How does a binder grip a surface that offers charge, grease and bare backbone side by side? This site on bacterial flagellar protein D poses that problem. Its strands and loops put an arginine and two lysines near an aspartate, with methionine, leucine and proline among them. Covering the nonpolar groups is favorable, but any polar group buried along with them needs a partner to replace the water it loses.

The target sequence is: MISVTRLNGKPITVNALLIETIEETPDTMITLITGKKIMVLEKVPETVNKVQQYVQSIGLISSQLLRTDSGGV

The starting binder is a nanobody (VHH): QGQLVESGGGLVQPGGSLRLSCADAGDTSGTLMMAWYRQAPGKERELVARINDDGITNYADFVKGRFTISRDNAKSTLYLQMNSLKPEDTAMYYCARVTEGYTDRRYWGQGTRVTVSA

A model of the two together, with the target as the first chain:
Amino acid sequence: MISVTRLNGKPITVNALLIETIEETPDTMITLITGKKIMVLEKVPETVNKVQQYVQSIGLISSQLLRTDSGGV
Amino acid sequence: QGQLVESGGGLVQPGGSLRLSCADAGDTSGTLMMAWYRQAPGKERELVARINDDGITNYADFVKGRFTISRDNAKSTLYLQMNSLKPEDTAMYYCARVTEGYTDRRYWGQGTRVTVSA
């Protein structure tokens, strides 16, 4: 989950794993794979950084990607 | 919602004033914000001012206290009072509304032209 801010200033949390696209038009719009669209105050680079930090914090990608390589550790 | 109609644009001399109006005949339930944007020829559309559902306002840096956004809920009308106009303020001015729902949606008006020249 990542924390973002709606255009009225109210906070919301979004499931980062469901995000399909993040675009600027001219406000940041997050589109979920479900078709849900959320406009937020955070700029695109900040939103992307939050997604990257979340993915790293759960360890899922590094764990899965390193499993076949760990035989060489 | 899709019925934003801007008016009040025109030709004005530098230092002059205009008041833009945006008639919003649609349902206002779920409105996150309303705003004015502008687009000069050959440039990207940029925010001028916004007002949220609590009445909190924000302005672009180039406004420098010259413009005031306001809303009259009884008339369902958004205003932009523009004072001390400069030639660089020449642009199409657009009213916008953002509504919340399953899909947040932004609605644009058709625009009103503001020309600042001698």

All structures and binding outcomes here are computational predictions, not measurements. Numbering is sequential along each chain rather than by an antibody scheme, and residues belong to the binder unless marked as the target's. Each step modifies the current lead, meaning the best design so far, and is compared with it.

Step 1. What happens with Gly30 to Arg and Thr103 to Glu? Gly30, in the CDR1 loop, has no lasting target contact, while Thr103, in CDR3, rests against target Lys37.

Result: Predicted affinity increases, and this becomes the current lead. Arg30 stays off the target, Glu103 still meets target Lys37, and neighboring Tyr102 gains contact with target Gly35 and a backbone hydrogen bond with target Lys37. An acid may suit this lysine-rich stretch, though either substitution could be responsible.

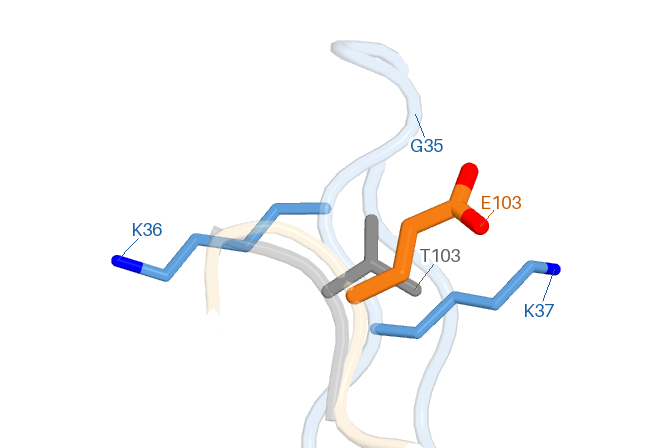
Thr103 to Glu, with the old side chain in gray, the new one in orange, and target Gly35, Lys36 and Lys37 in blue. Only one of the repeated predictions is pictured each time, with dashes for its possible hydrogen bonds; the text counts only contacts that most of the models share.

Step 2. What about Arg50 to Val with Asp104 to Tyr? Arg50, in CDR2, leans on target Leu41. Asp104, in CDR3, forms a salt bridge with target Arg6 and lies along target Lys37, Ile38 and Met39, hydrogen bonding to that strand's backbone.

Result: The pair scores far below the current lead. Val50 only grazes the target, and Tyr104 touches target Met29, Lys37 and Met39 without the aspartate's polar bonds. The binder shifts position, plausibly because it has lost an anchor.

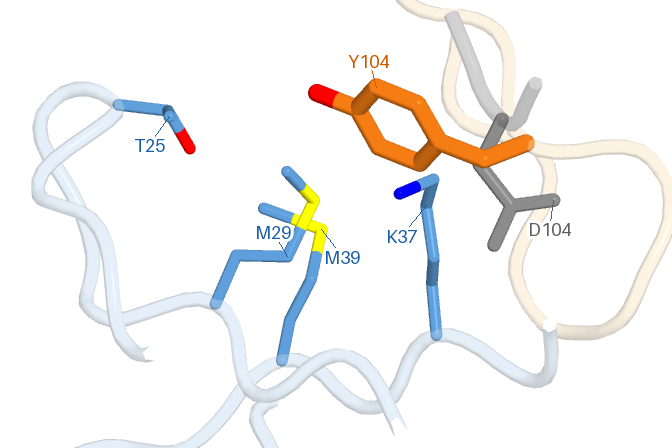
Asp104 to Tyr, with the old binder laid onto the new pose, near target Met29, Lys37 and Met39.

Step 3. How do Tyr102 to Phe and Asp104 to Glu fare? Tyr102 hydrogen bonds to the side chain and backbone of target Thr34, and Asp104 links target Arg6 to the strand around target Ile38.

Result: The modelled interface deteriorates sharply. Phe102 stays in place but has no hydroxyl to offer target Thr34. Glu104 keeps the salt bridge and hydrogen bonds but loses its close packing, and Glu100 loses its own salt bridge to target Arg6. The hydroxyl, the length of the acid, or both seem to matter.

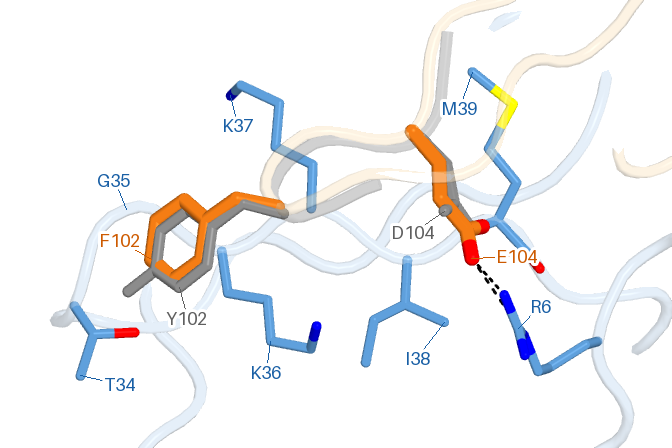
Tyr102 to Phe and Asp104 to Glu, with target Arg6 and Thr34 through Met39.

Step 4. What follows from Tyr102 to Pro and Glu103 to Asp? Tyr102 covers target Thr34 through Lys36 and pairs its backbone with that of target Lys37, which Glu103 also touches.

Result: Predicted affinity decreases steeply, and the binder cannot be placed reliably. Proline has neither an aromatic ring nor a backbone NH, so it may disrupt the pairing with the target strand.

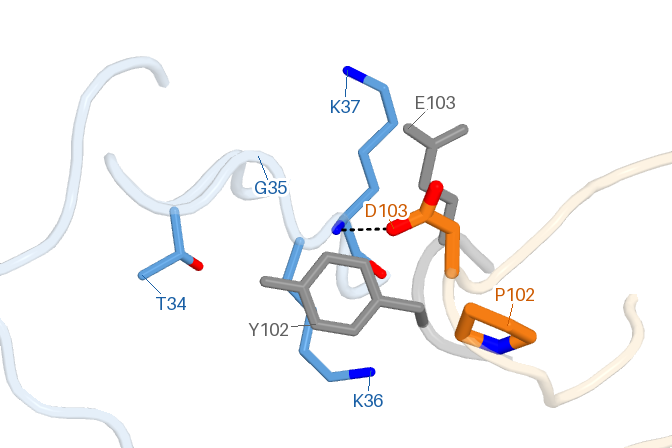
Tyr102 to Pro and Glu103 to Asp, beside target Thr34 through Lys37.

Step 5. What do Leu32 to Pro and Asn52 to Tyr do? Leu32, in CDR1, sits against target Arg6 and Asn8. Asn52, in CDR2, touches that same asparagine and hydrogen bonds to its backbone.

Result: The pair is predicted to be very harmful, with no trustworthy binding geometry. Proline could distort CDR1, and tyrosine may be too large to take over the asparagine's role.

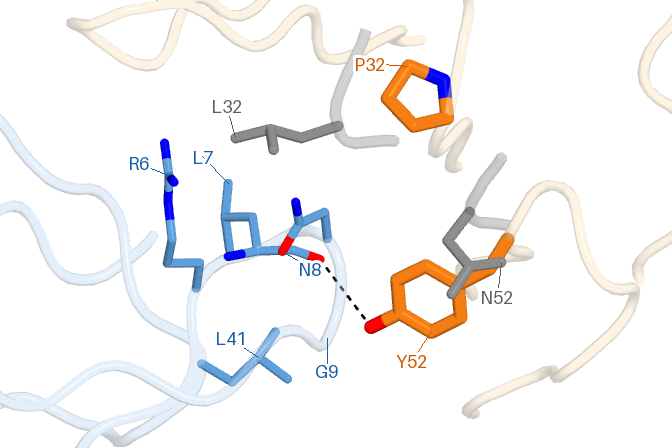
Asn52 to Tyr and Leu32 to Pro, near target Arg6, Leu7 and Asn8.

Step 6. How does the interface respond to Asn52 to Leu and Val98 to Thr? Asn52 bonds to the backbone of target Asn8, and Val98, in CDR3, nestles against target Leu7 and Met39.

Result: This scores below the current lead. Leu52 touches target Asn8 without the hydrogen bond, Thr98 keeps target Leu7 but loses target Met39, and Arg106 loses its bond to the backbone of target Thr25. Polarity may now be mismatched at both substituted positions.

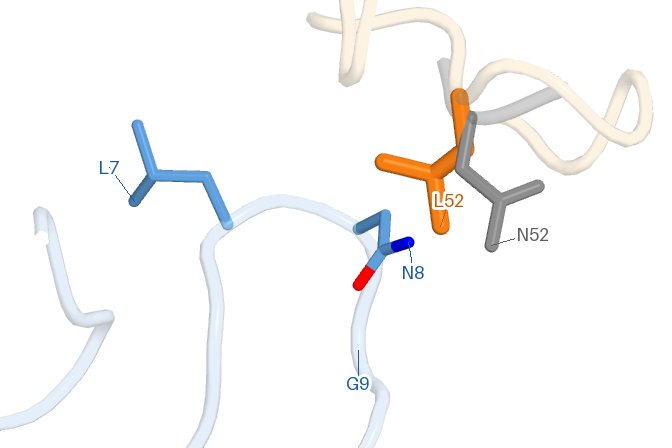
Asn52 to Leu, beside target Leu7, Asn8 and Gly9.

Step 7. What comes of Leu32 to Thr and Arg106 to Tyr? Leu32 contacts target Arg6 and Asn8. Arg106, in CDR3, forms a salt bridge with target Asp27, bonds to the backbone of target Thr25 and touches target Met39.

Result: The pair is predicted to be harmless but no better, so the current lead stays. Tyr106 lies across target Thr25, Pro26, Asp27 and Met39, with hydrogen bonds in place of the salt bridge. Thr32 keeps only target Asn8. Both substitutions could be neutral, or a gain could offset a loss.

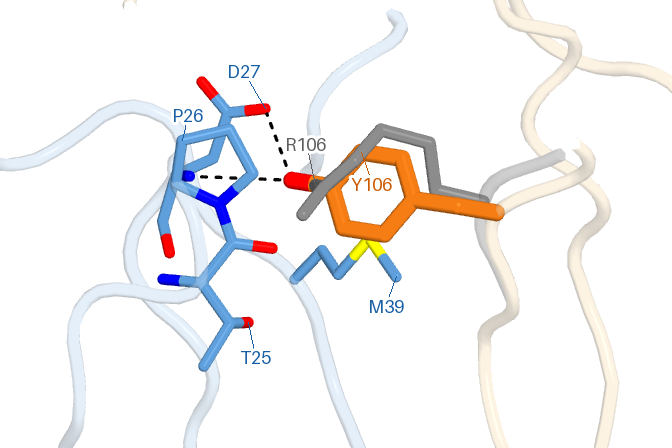
Arg106 to Tyr, with target Thr25, Pro26, Asp27 and Met39.

Step 8. What is the effect of Asn52 to Ser with Arg106 to Ala? Asn52 holds the backbone of target Asn8, while Arg106 reaches target Thr25, Asp27 and Met39.

Result: Predicted affinity decreases greatly, and no dependable complex emerges. The shorter side chains probably fall short of their former partners.

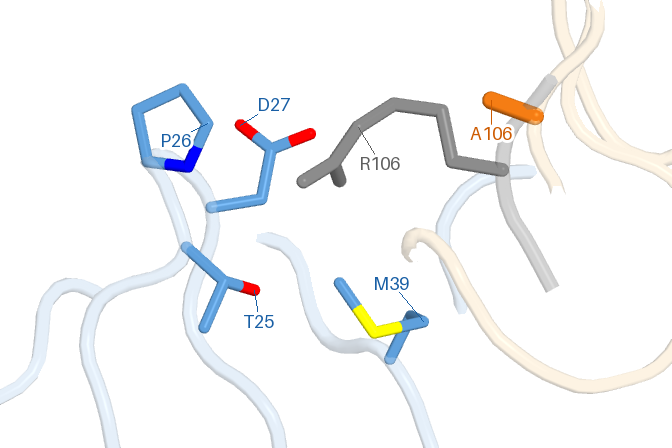
Arg106 to Ala, near target Thr25, Pro26, Asp27 and Met39.

Step 9. How about Asp104 to Trp and Arg106 to Trp? The existing residues pair with opposite charges on target Arg6 and Asp27, respectively.

Result: The design scores far below the current lead, and its placement is uncertain. Tryptophan can form neither salt bridge, and two bulky rings may crowd the space around target Met39.

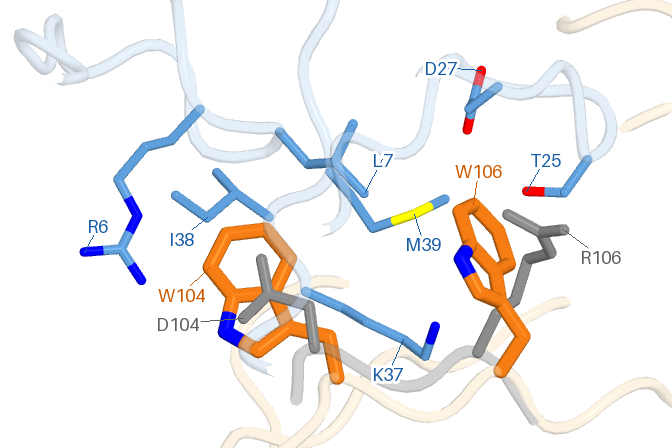
Asp104 to Trp and Arg106 to Trp, with target Arg6, Asp27, Lys37 and Met39.

Step 10. Where do Glu100 to Asp and Glu103 to Pro take the design? In CDR3, Glu100 makes a salt bridge with target Arg6, and Glu103 lies against target Lys37.

Result: These substitutions are predicted to be strongly harmful, leaving no reliable structure to inspect. A shorter acid might miss the arginine, and proline might bend the backbone where it follows the target strand.

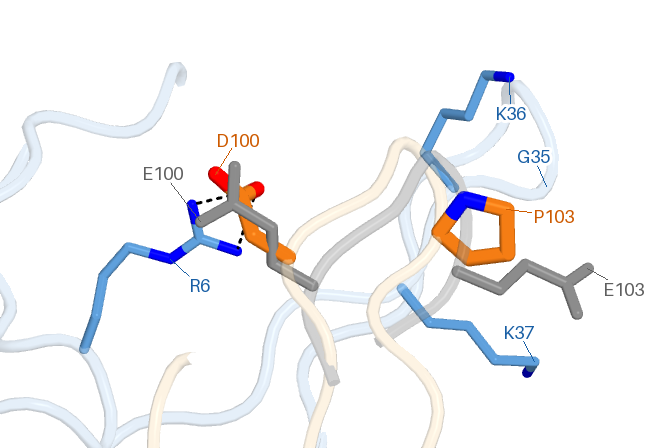
Glu103 to Pro and Glu100 to Asp, near target Arg6, Lys36 and Lys37.

Step 11. What happens when Glu103 to Asn accompanies Arg106 to Tyr? Glu103 touches target Lys37, and Arg106 engages target Thr25, Asp27 and Met39.

Result: The modelled interface deteriorates. Tyr106 settles much as in step 7. Asn103 hydrogen bonds to the backbone of target Lys37, while Tyr102 loses its backbone bond there and Asp104 loses its packing against that lysine. This local rearrangement makes position 103 the likelier cause.

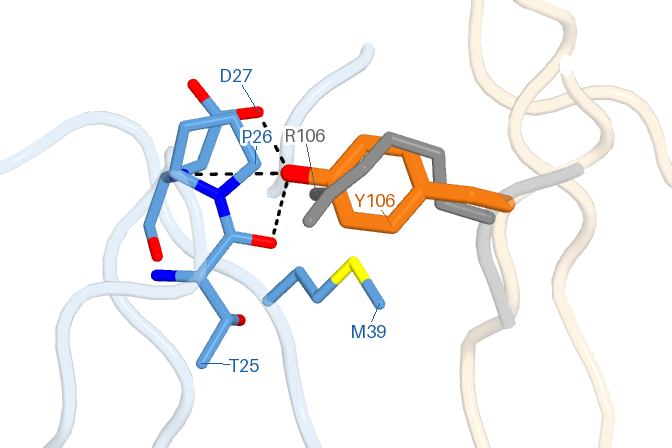
Arg106 to Tyr, beside target Thr25, Pro26, Asp27 and Met39.

Step 12. What do Met33 to Gln and Asp54 to Glu bring? Met33, in CDR1, rests on target Leu7, and Asp54, in CDR2, just brushes target Lys10.

Result: The pair is predicted to be helpful and joins the current lead. Gln33 keeps the contact with target Leu7 and adds a hydrogen bond to its backbone, while Arg106 picks up target Pro26. Glu54 has no persistent contact, so the glutamine is a plausible but unproven explanation.

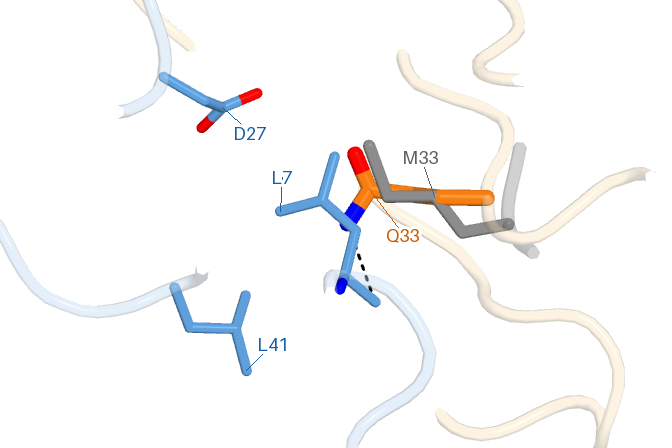
Met33 to Gln, with target Leu7, Asp27 and Leu41.

Step 13. How do Arg50 to Leu and Tyr102 to Glu compare? Arg50 now only skims target Asp27 and Leu41. Tyr102 bonds to target Thr34 and Lys37 and covers target Gly35 and Lys36.

Result: Predicted affinity decreases markedly. Leu50 makes no stable contact. Glu102 still touches target Lys36 and keeps the backbone pairing, but lets go of target Thr34 and Gly35. A negative charge near the lysines appears to be a poor replacement for the tyrosine.

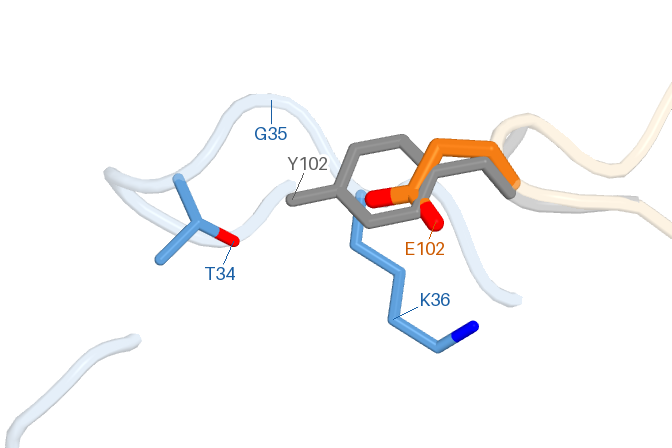
Tyr102 to Glu, beside target Thr34, Gly35 and Lys36.

Step 14. What about Gly101 to Lys with Arg106 to Leu? Gly101, in CDR3, lightly touches target Lys36 and Lys37. Arg106 meets target Pro26 and pairs with target Asp27.

Result: This scores far below the current lead, with no convincing bound arrangement. Lys101 may be repelled by the target lysines, and leucine offers the target aspartate no polar partner.

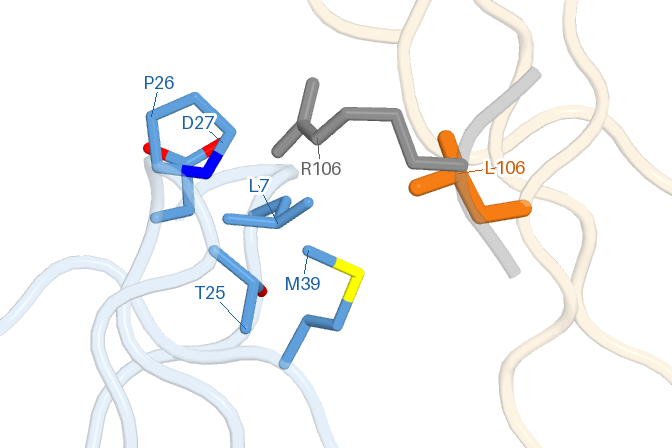
Arg106 to Leu, near target Thr25, Pro26, Asp27 and Met39.

Step 15. What does Asp53 to Glu do alongside Arg106 to Tyr? Asp53, in CDR2, is in marginal contact with target Asn8, and Arg106 engages target Pro26 and Asp27.

Result: The modelled interface improves, and both substitutions enter the current lead. Tyr106 lies against target Thr25, Pro26 and Met39, hydrogen bonding to the backbones of target Thr25 and Asp27 and to the latter's side chain. Glu53 holds no regular contact. Elsewhere, Leu32, Tyr37 and Arg50 gain packing, although Gln33 loses its hydrogen bond. Tyrosine probably suits this partly polar, partly nonpolar patch, but steps 7 and 11 suggest that the net effect depends on the accompanying substitutions.

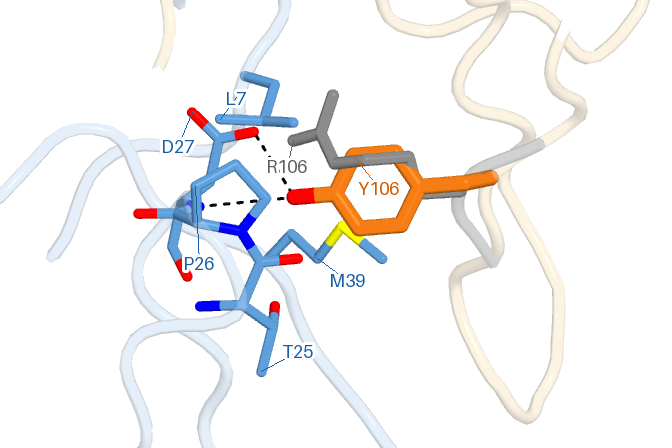
Arg106 to Tyr, with target Leu7, Thr25, Pro26, Asp27 and Met39.

Step 16. What follows from Gln33 to Ala and Glu103 to Asn? The existing side chains rest against target Leu7 and Lys37, respectively.

Result: Predicted affinity decreases. Ala33 hardly reaches target Leu7. Asn103 again bonds to the backbone of target Lys37 as Tyr102 loses its bond there, and Glu100 loses packing against target Arg6. Both substitutions may contribute.

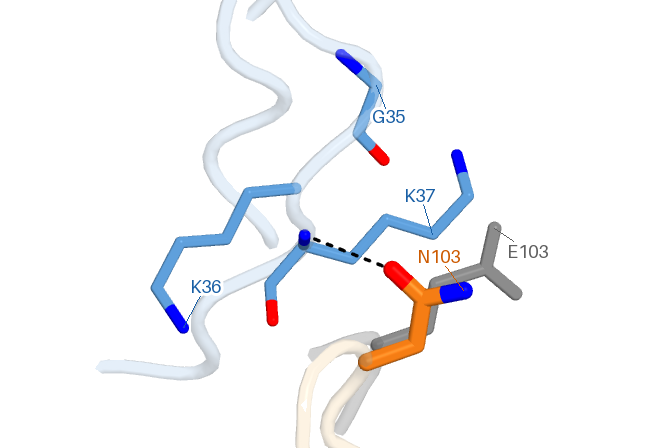
Glu103 to Asn, beside target Gly35, Lys36 and Lys37.

Step 17. How does Asn52 to Thr fare with Glu103 to Asn? Asn52 hydrogen bonds to the backbone of target Asn8, and Glu103 contacts target Lys37.

Result: The combination is predicted to be very harmful. Thr52 touches target Asn8 without bonding to it, and Asn103 bonds to the backbone of target Lys37. Tyr102 gains a backbone bond to target Lys36 but loses its bonds to target Lys37 and the side chain of target Thr34. Disturbing CDR2 and CDR3 together may explain the size of the drop.

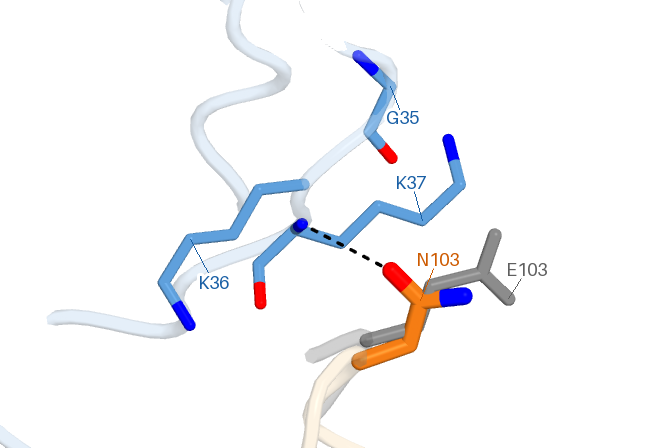
Glu103 to Asn, with target Gly35, Lys36 and Lys37.

The best design overall comes from step 15. It carries Gly30 to Arg, Met33 to Gln, Asp53 to Glu, Asp54 to Glu, Thr103 to Glu and Arg106 to Tyr. It scores far above the starting nanobody, and its interface is predicted with moderate confidence.

Its sequence is: QGQLVESGGGLVQPGGSLRLSCADAGDTSRTLQMAWYRQAPGKERELVARINEEGITNYADFVKGRFTISRDNAKSTLYLQMNSLKPEDTAMYYCARVTEGYEDRYYWGQGTRVTVSA

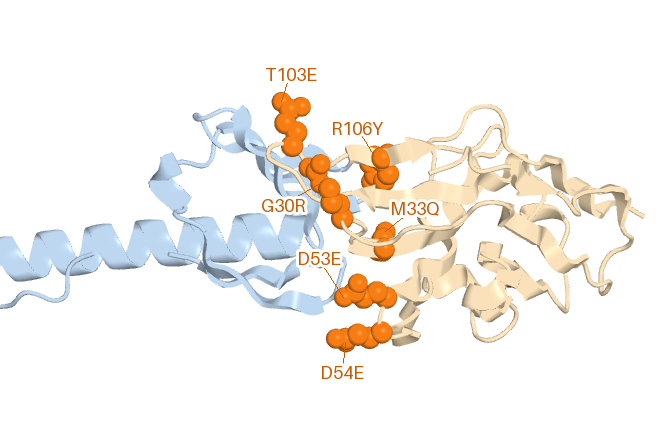
The whole final complex, with the target in pale blue, the binder in pale orange, and side chains that differ from the start as orange spheres.

So what does this target want? Because substitutions come in pairs, preferences at single positions remain inferences. The predictions favor a CDR3 that pairs its backbone with the strand at target Lys37. Along that loop, they favor Tyr102, whose hydroxyl reaches target Thr34, Glu103 against target Lys37, and the acids Glu100 and Asp104 facing target Arg6. Position 106 does best with a side chain that can both pack and give target Asp27 a polar partner, as tyrosine and arginine do.

Around that core, the predictions favor Asn52 for the backbone of target Asn8, Leu32 beside it, a residue at 33 long enough to reach target Leu7, and nonpolar Val98 against target Leu7 and Met39. Arg50 spans target Asp27 and Leu41, and the framework aromatics Tyr37 and Trp108 cover target Pro26. The contacts explain no benefit from the substitutions at 30, 53 and 54.

The predictions disfavor proline at 32, 102 or 103, bulky rings at 104, alanine or leucine at 106, and asparagine at 103, whose new hydrogen bond consistently comes with the loss of a neighbor's. Even conservative swaps deserve caution, since every design that replaces Asn52, Tyr102 or Asp104 has lower predicted affinity.